# Side-chain swaps in a minibinder for a Bacteroidota nucleotidyltransferase domain

How does a small protein settle on a surface that mixes acidic, basic and oily side chains? Covering an oily patch is usually favorable, but covering a charge strips away its water, a cost that a nearby partner must repay. Our target, a polymerase beta nucleotidyltransferase domain-containing protein from Bacteroidota, poses this problem to a 70-residue helical minibinder.

Target sequence: MTNTGLNNLDIKKIQSVFNLHQEIEKAILFGSRAKGNYKTASDIDLTLVGTNLTLTIQQEIENELDDLLLPYKFDISIYHTISSIELLNHIERVGQLFFQKEKANS

Starting binder: QVRRLRRQLRYLRDRLRRRRAALPEAERAAARAEGDPEYPRFQVARVKHIIEQLERHIRVVERELRRALA

This is the structural model for those sequences.
Amino acid sequence: MTNTGLNNLDIKKIQSVFNLHQEIEKAILFGSRAKGNYKTASDIDLTLVGTNLTLTIQQEIENELDDLLLPYKFDISIYHTISSIELLNHIERVGQLFFQKEKANS
Amino acid sequence: QVRRLRRQLRYLRDRLRRRRAALPEAERAAARAEGDPEYPRFQVARVKHIIEQLERHIRVVERELRRALA
């Protein structure tokens, strides 16, 4: 994952939050940071993939990300809840893999 | 659990208020777009989706709270 304006330490901190939640199969970065035309104040747009994801789990993740005290505003969504064709097309076109659950025994 | 649900509901309602307040500017930006209109349209779609998901989430938490108080 490259050209997102995110430093590697912050990426690892965010990924560590996702690692705590077995329901996340993967997370896809989209929006201006995935497209490469971000500004410093741009949101971090992440959509989470996983059939067992719920709105309650999304809330927990959002709280945990907020607790990292990073200088970013997160917009978290659950992929299978998205019905907007414009949003789905954008994610398909510019989405970058941000996190994927390890397949190995754990 | 009632305490947790009430905190969650306050958080969700505050987020909804802020996103609803942001929608008119996103729509004005899309209407003013010169050149590449696709990105401003994506931004409108994004904010609308967030609003819809917050509204759904609030209804779920409200229902859970009613059950917990019954």

All structures and outcomes here are computed, and none has been measured in the lab. Each design is made from the template, meaning the best binder so far, and compared with it. The starting binder, our first template, has no reliable placement on the target.

## Design 1: A45→N

Problem: What does a polar amide do in place of an alanine on the binder's second helix?

Solution: A45→N is predicted to be harmful. Neither version docks convincingly, so there are no contacts to explain the difference. The starting binder remains the template.

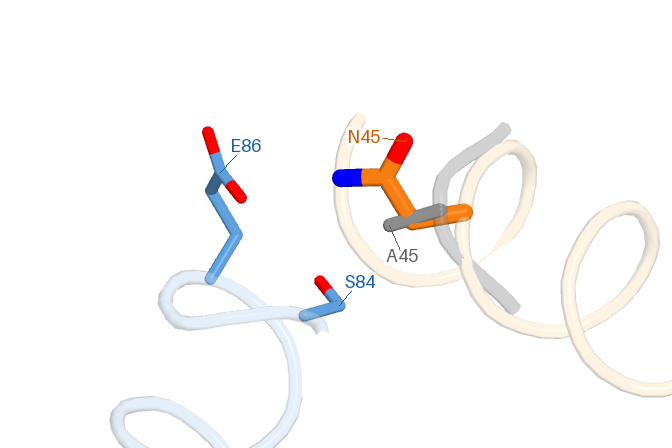
A45→N beside target S84 and E86, with the old side chain in gray, the new one in orange and target residues in blue. Dashes in these pictures mark polar contacts in a single prediction; a bond that most other predictions lack is treated as absent in the text.

## Design 2: H57→M

Problem: Further along that helix, how does methionine compare with histidine?

Solution: With H57→M the modelled interface improves. The binder now takes up a defined position, with M57 resting against target L55. A flexible, nonpolar chain probably suits that leucine better than a polar ring does. This design becomes the template.

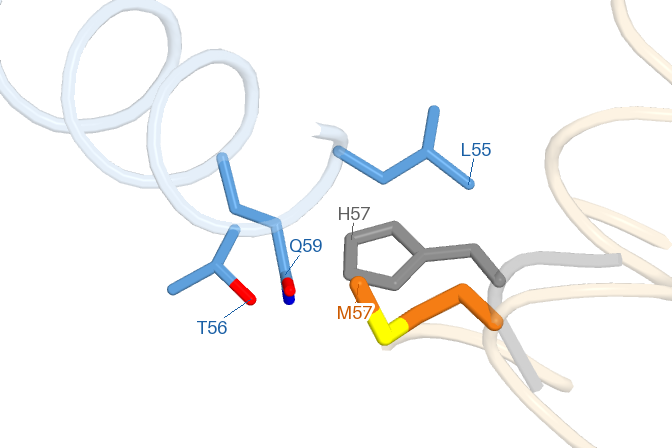
H57→M with target L55, T56 and Q59.

## Design 3: E38→V, R56→A and M57→K

Problem: What if the second helix gives up charges at 38 and 56 and gains one at 57?

Solution: Together, E38→V, R56→A and M57→K are predicted to destabilize the complex. In the template, E38 forms a salt bridge with target R93, while M57 lies against target L55 and R56 grazes it. Afterward the binder's position is uncertain. A charge beside leucine is a plausible culprit, but no swap is tested alone, and none is kept.

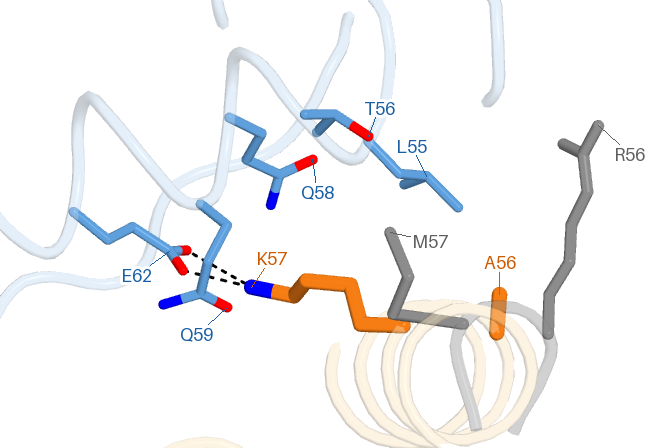
M57→K and R56→A with target L55, T56, Q58, Q59 and E62.

## Design 4: A45→S

Problem: Serine is alanine plus a hydroxyl group. What does that addition do?

Solution: The modelled interface deteriorates with A45→S. Alanine lightly brushes target S84, E86 and L87, whereas the serine version has no dependable placement. The hydroxyl may lose water here without finding a partner. A45 stays.

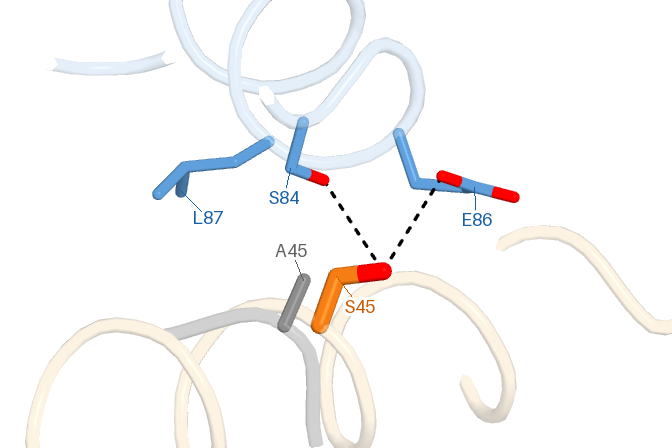
A45→S near target S84, E86 and L87.

## Design 5: H49→S

Problem: One helical turn away, what happens when histidine shrinks to serine?

Solution: H49→S is predicted to be very harmful. The histidine ring sits against target I82 and L87, and without it the binder no longer docks convincingly. Serine is probably too short and polar to cover these branched hydrocarbons, so the template keeps H49.

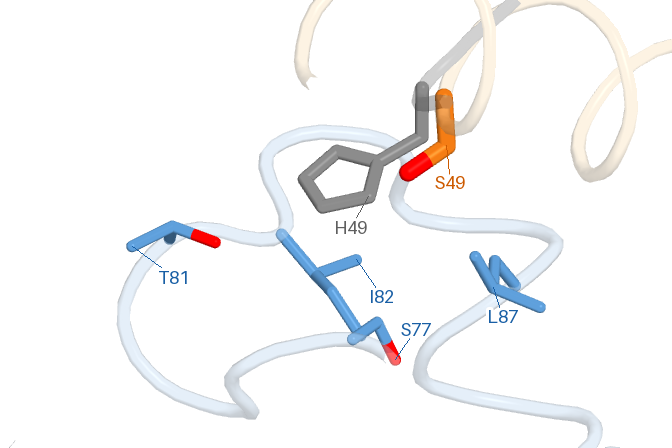
H49→S with target S77, T81, I82 and L87.

## Design 6: D36→W

Problem: How does a large aromatic ring fare in the loop between the binder's helices?

Solution: D36→W is predicted to destabilize the complex. The aspartate pairs with target K35, and the tryptophan version has no trustworthy pose. Either the missing charge or the added bulk could be responsible. The swap is dropped.

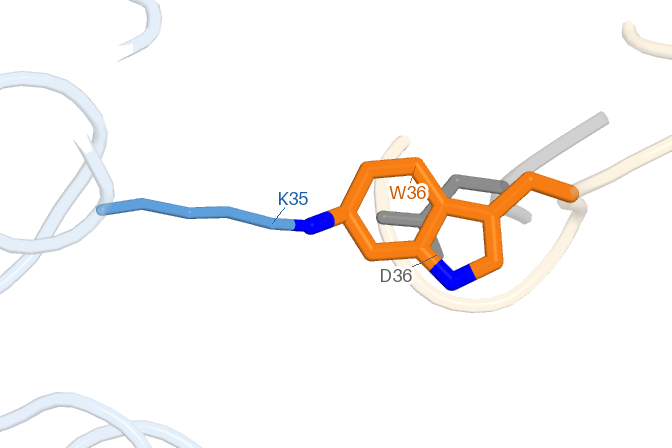
D36→W beside target K35.

## Design 7: E38→L, H49→Y and Q53→R

Problem: What comes of putting a leucine, a larger ring and a positive charge along the second helix?

Solution: With E38→L, H49→Y and Q53→R, the modelled interface deteriorates sharply. The old residues meet target R93 (from E38), I82 and L87 (from H49), and L55 (from Q53). The new design cannot be placed reliably. Tyrosine or arginine might crowd the interface, though the effects cannot be separated. The template stands.

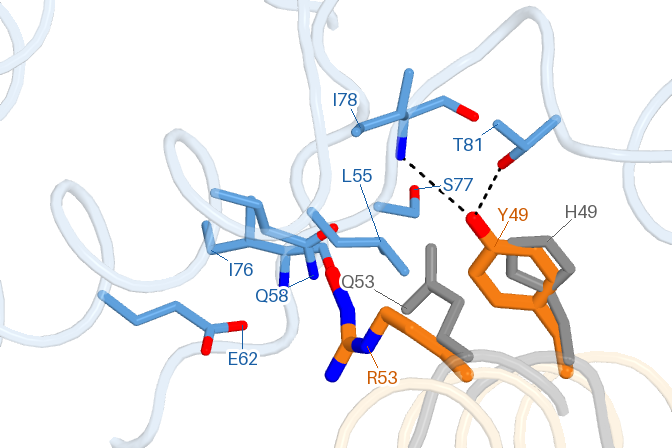
Q53→R and H49→Y with target L55, Q58, E62, I76, S77, I78 and T81.

## Design 8: Y39→E

Problem: Near the start of the second helix, what if an aromatic ring becomes an acid?

Solution: Y39→E is predicted to stabilize the complex. Tyrosine leans on target S32, whereas glutamate forms a salt bridge with target K35, which gives up its pairing with binder D36. Elsewhere, binder R19 gains a salt bridge to target D43 and binder M57 reaches target Q59, although binder Q8 loses its hydrogen bond to that glutamine. Engaging the lysine from the helix may seat the whole binder better. E39 joins the template.

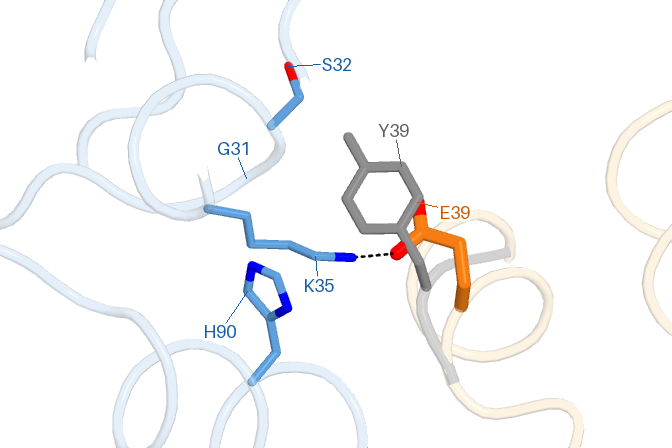
Y39→E with target G31, S32, K35 and H90.

## Design 9: A45→M

Problem: What does a long nonpolar chain do at binder position 45?

Solution: A45→M is predicted to be strongly harmful. Alanine's glancing contact with target S84, E86 and L87 gives way to an unresolved pose. Light contact need not mean spare room, and methionine may simply not fit. Alanine is retained.

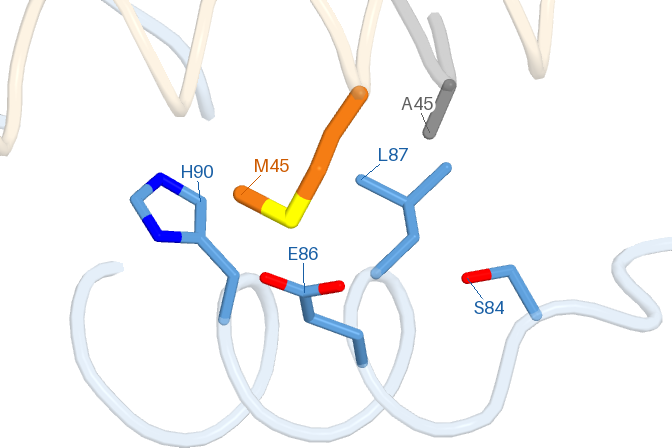
A45→M with target S84, E86, L87 and H90.

## Design 10: A45→R

Problem: With target E86 nearby, how does a positive charge fare at the same position?

Solution: A45→R is predicted to destabilize the complex severely. Where alanine skims target S84, E86 and L87, arginine leaves the binder without a clear seat. Its size probably outweighs any attraction to the glutamate. The template is unchanged.

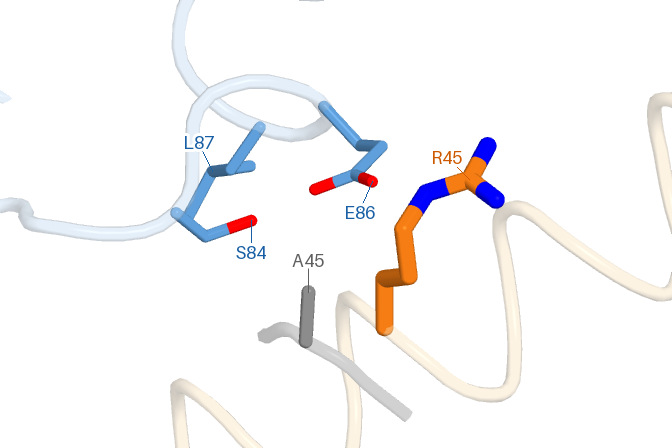
A45→R near target S84, E86 and L87.

## Design 11: R56→Y

Problem: What happens when an arginine late in the second helix becomes tyrosine?

Solution: The modelled interface deteriorates with R56→Y. Arginine lies along target L55 in the template, but the tyrosine design has no credible docked position. Arginine's flexible hydrocarbon stem may fit against leucine in a way that a rigid ring cannot. R56 stays.

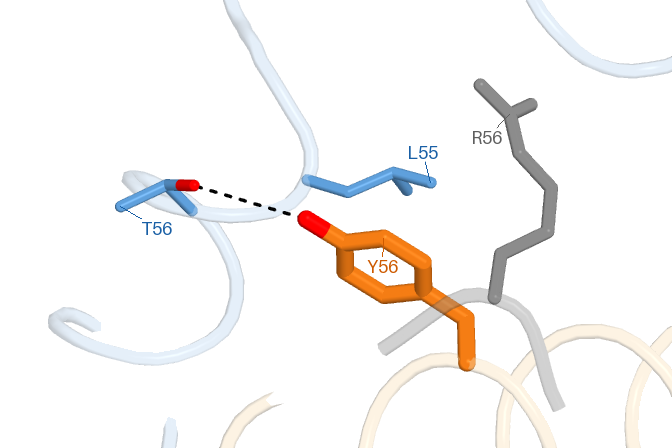
R56→Y beside target L55 and T56.

## Design 12: Y11→K and V60→Q

Problem: What follows from a lysine on the first helix and a glutamine on the second?

Solution: The pair Y11→K and V60→Q is predicted to be helpful. Valine only grazes target T56, while glutamine's longer, polar side chain hydrogen bonds to it. Position 11 has no lasting target contact before or after, but nearby binder Q8 regains its hydrogen bond to target Q59. Either swap could account for the gain, and both enter the template.

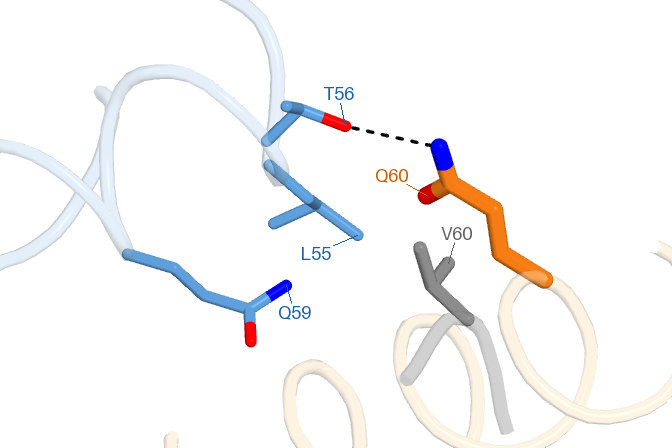
V60→Q with target L55, T56 and Q59.

## Design 13: M57→F

Problem: Binder position 57 holds a flexible nonpolar chain. How does a nonpolar ring compare?

Solution: M57→F is predicted to be harmful. Methionine touches target L55, Q58 and Q59, and phenylalanine keeps L55 and Q59 but loses Q58. Shape seems to matter as well as oiliness, with the bendable chain following the target helix more closely. M57 remains.

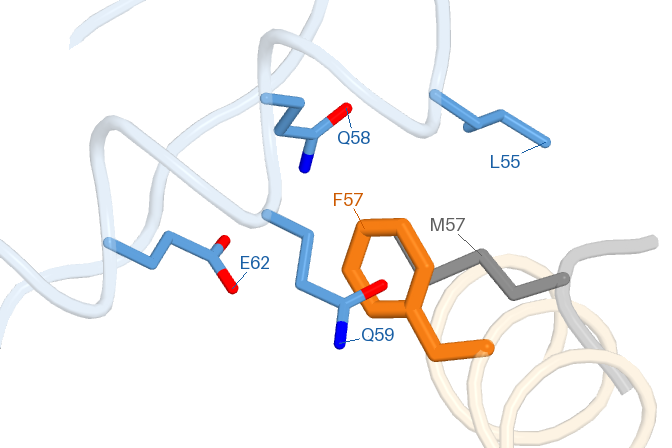
M57→F with target L55, Q58, Q59 and E62.

## Design 14: L12→G

Problem: What happens when a leucine on the first helix loses its whole side chain?

Solution: L12→G is predicted to destabilize the complex. Leucine makes only faint contact with target Q59, and glycine makes no steady contact. The losses spread, however: binder Q8 lets go of target Q59, and binder R56 and M57 both leave target L55. Glycine favors helices poorly, and leucine may also brace the binder's fold. The template keeps L12.

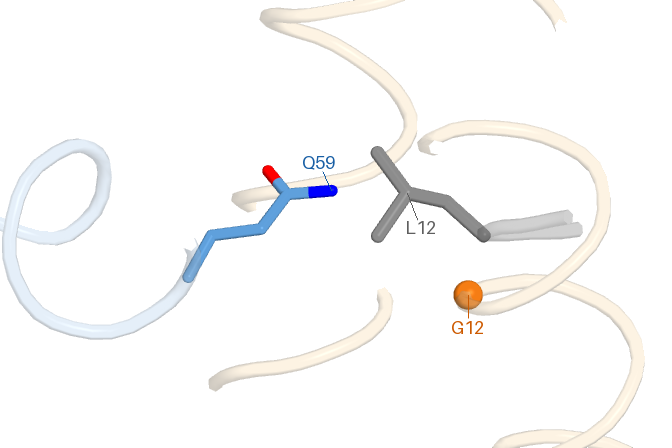
L12→G beside target Q59.

## Design 15: E38→R

Problem: What does reversing the charge at binder position 38 do?

Solution: With E38→R the modelled interface improves. Glutamate's salt bridge with target R93 is replaced by an arginine lying against that same residue, bringing like charges close. Arginines can stack their flat ends, and an exposed salt bridge is often worth little, but the contacts alone do not fully explain the gain. R38 is carried forward.

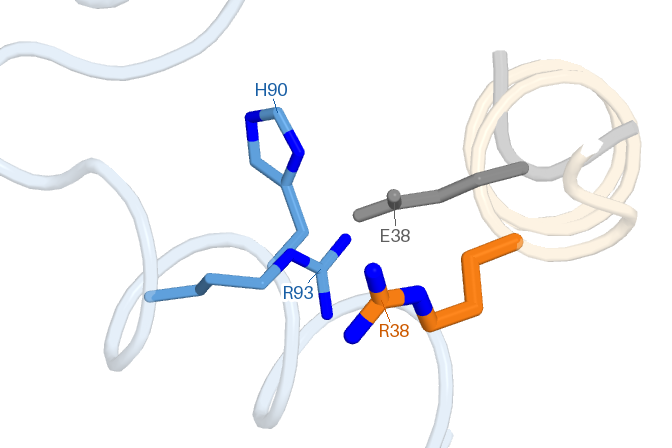
E38→R with target H90 and R93.

## Design 16: E39→R

Problem: And what does the same reversal do one residue along?

Solution: E39→R is predicted to be very harmful. The salt bridge to target K35 disappears, the new arginine finds no stable partner, and binder R38 comes away from target R93. Repulsion from the lysine and the neighboring arginine may shift this end of the helix. E39 stays.

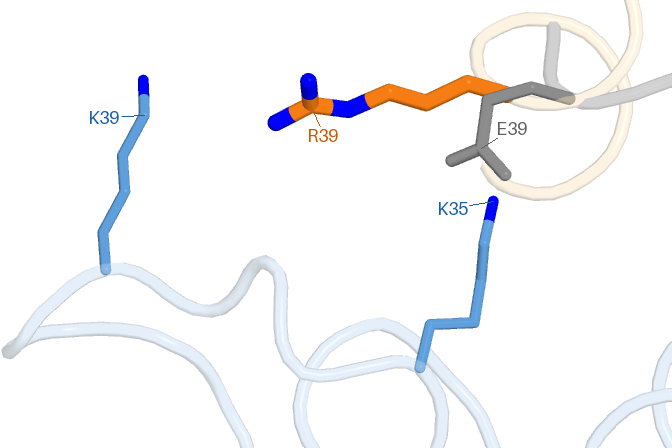
Binder swap E39→R with the target's K35 and K39.

## Design 17: R15→K, R19→K and R20→Q

Problem: What if arginines on the first helix become lysines and a glutamine?

Solution: R15→K, R19→K and R20→Q are together predicted to stabilize the complex. Position 15 trades a salt bridge with target E62 for one with target D75, adding a hydrogen bond to the backbone of target F74. K19 preserves the arginine's bridges to target D43 and D75, and position 20 has no regular contact in either form.

Nearby, binder Q8 and K11 gain hydrogen bonds to target N63, and K11 pairs with target D66. The slimmer lysines may let the helix settle better along this acidic surface, though no single swap can take the credit. All three join the template.

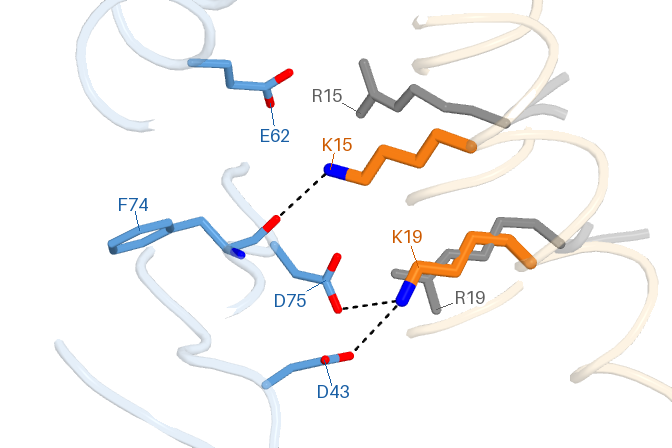
R19→K and R15→K with target D43, E62, F74 and D75.

## Design 18: A45→G

Problem: How does binder position 45 respond to losing its methyl group?

Solution: The modelled interface deteriorates with A45→G. Glycine still brushes target S84 and L87, but no longer E86. Binder R41 now touches that glutamate, while binder R46 loses its salt bridge to target D43. A more flexible helix may hold R46 less precisely. A45 is kept.

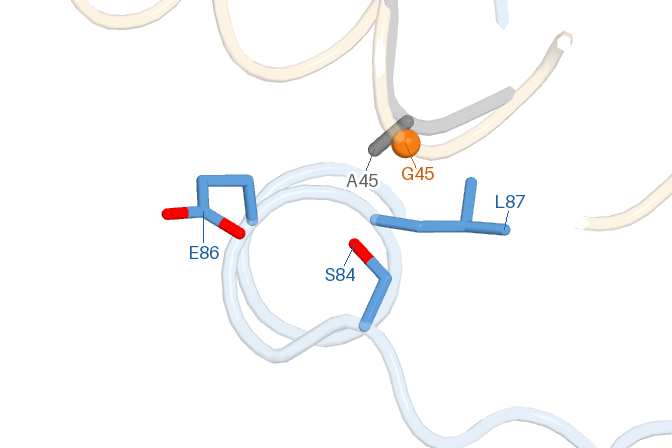
A45→G near target S84, E86 and L87.

## Design 19: Q8→L, E27→R and A45→G

Problem: What if that glycine comes with a leucine and a charge reversal on the first helix?

Solution: The combination of Q8→L, E27→R and A45→G is predicted to destabilize the complex greatly. Leucine rests on target Q59 but cannot make glutamine's hydrogen bonds to Q59 and N63. Binder K15 also loses its links to target F74 and D75. Position 27 has no steady contact either way, and G45 again skims only target S84 and L87.

Glycine alone costs less on this template, so the other swaps appear to add harm, plausibly through the lost hydrogen bonds. None is kept.

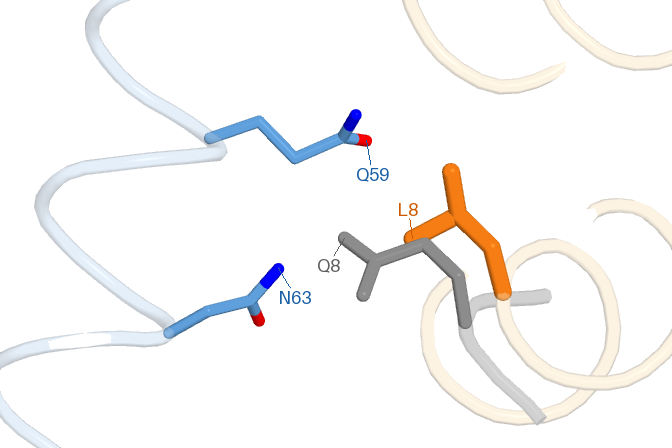
Q8→L with target Q59 and N63.

## The resulting binder

Design 17 is the best overall, carrying Y11→K, R15→K, R19→K, R20→Q, E38→R, Y39→E, H57→M and V60→Q. Its interface is predicted with confidence and is a large computed improvement on the start.

Final sequence: QVRRLRRQLRKLRDKLRRKQAALPEAERAAARAEGDPREPRFQVARVKHIIEQLERMIRQVERELRRALA

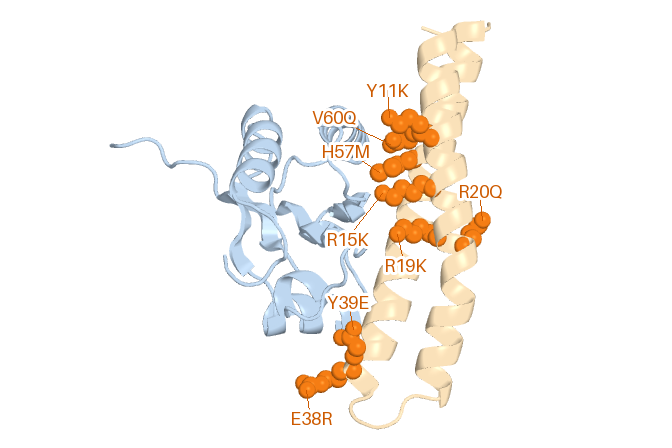
The final complex, with the target in pale blue, the binder in pale orange and side chains that differ from the start as orange spheres.

## What this target wants from a binder

The predictions favor positive side chains facing the target's acids: binder K11 at target D66, K15 at D75, K19 at D43 and D75, and R46 at D43, D45 and D75. Glutamines add hydrogen bonds, from binder Q8 to target Q59 and N63 and from binder Q53 to the backbone of target I76. Opposite target K35, an acid is favored at position 39. Charge matching has limits, since arginine is preferred to glutamate at 38, beside target R93.

The second helix supplies the modelled packing. It uses an aromatic F42 against target F30, G31, L87 and H90, the H49 ring against target I82 and L87, and the flexible chains of R56 and M57 against target L55.

At position 45, the predictions favor alanine over every alternative tried. They argue against glycine at 12, serine at 49, tryptophan at 36, arginine at 39 and the aromatic rings tried at 56 and 57. They also favor caution with residues that scarcely meet the target, such as binder L12 and A45, which may help hold the main contacts in place.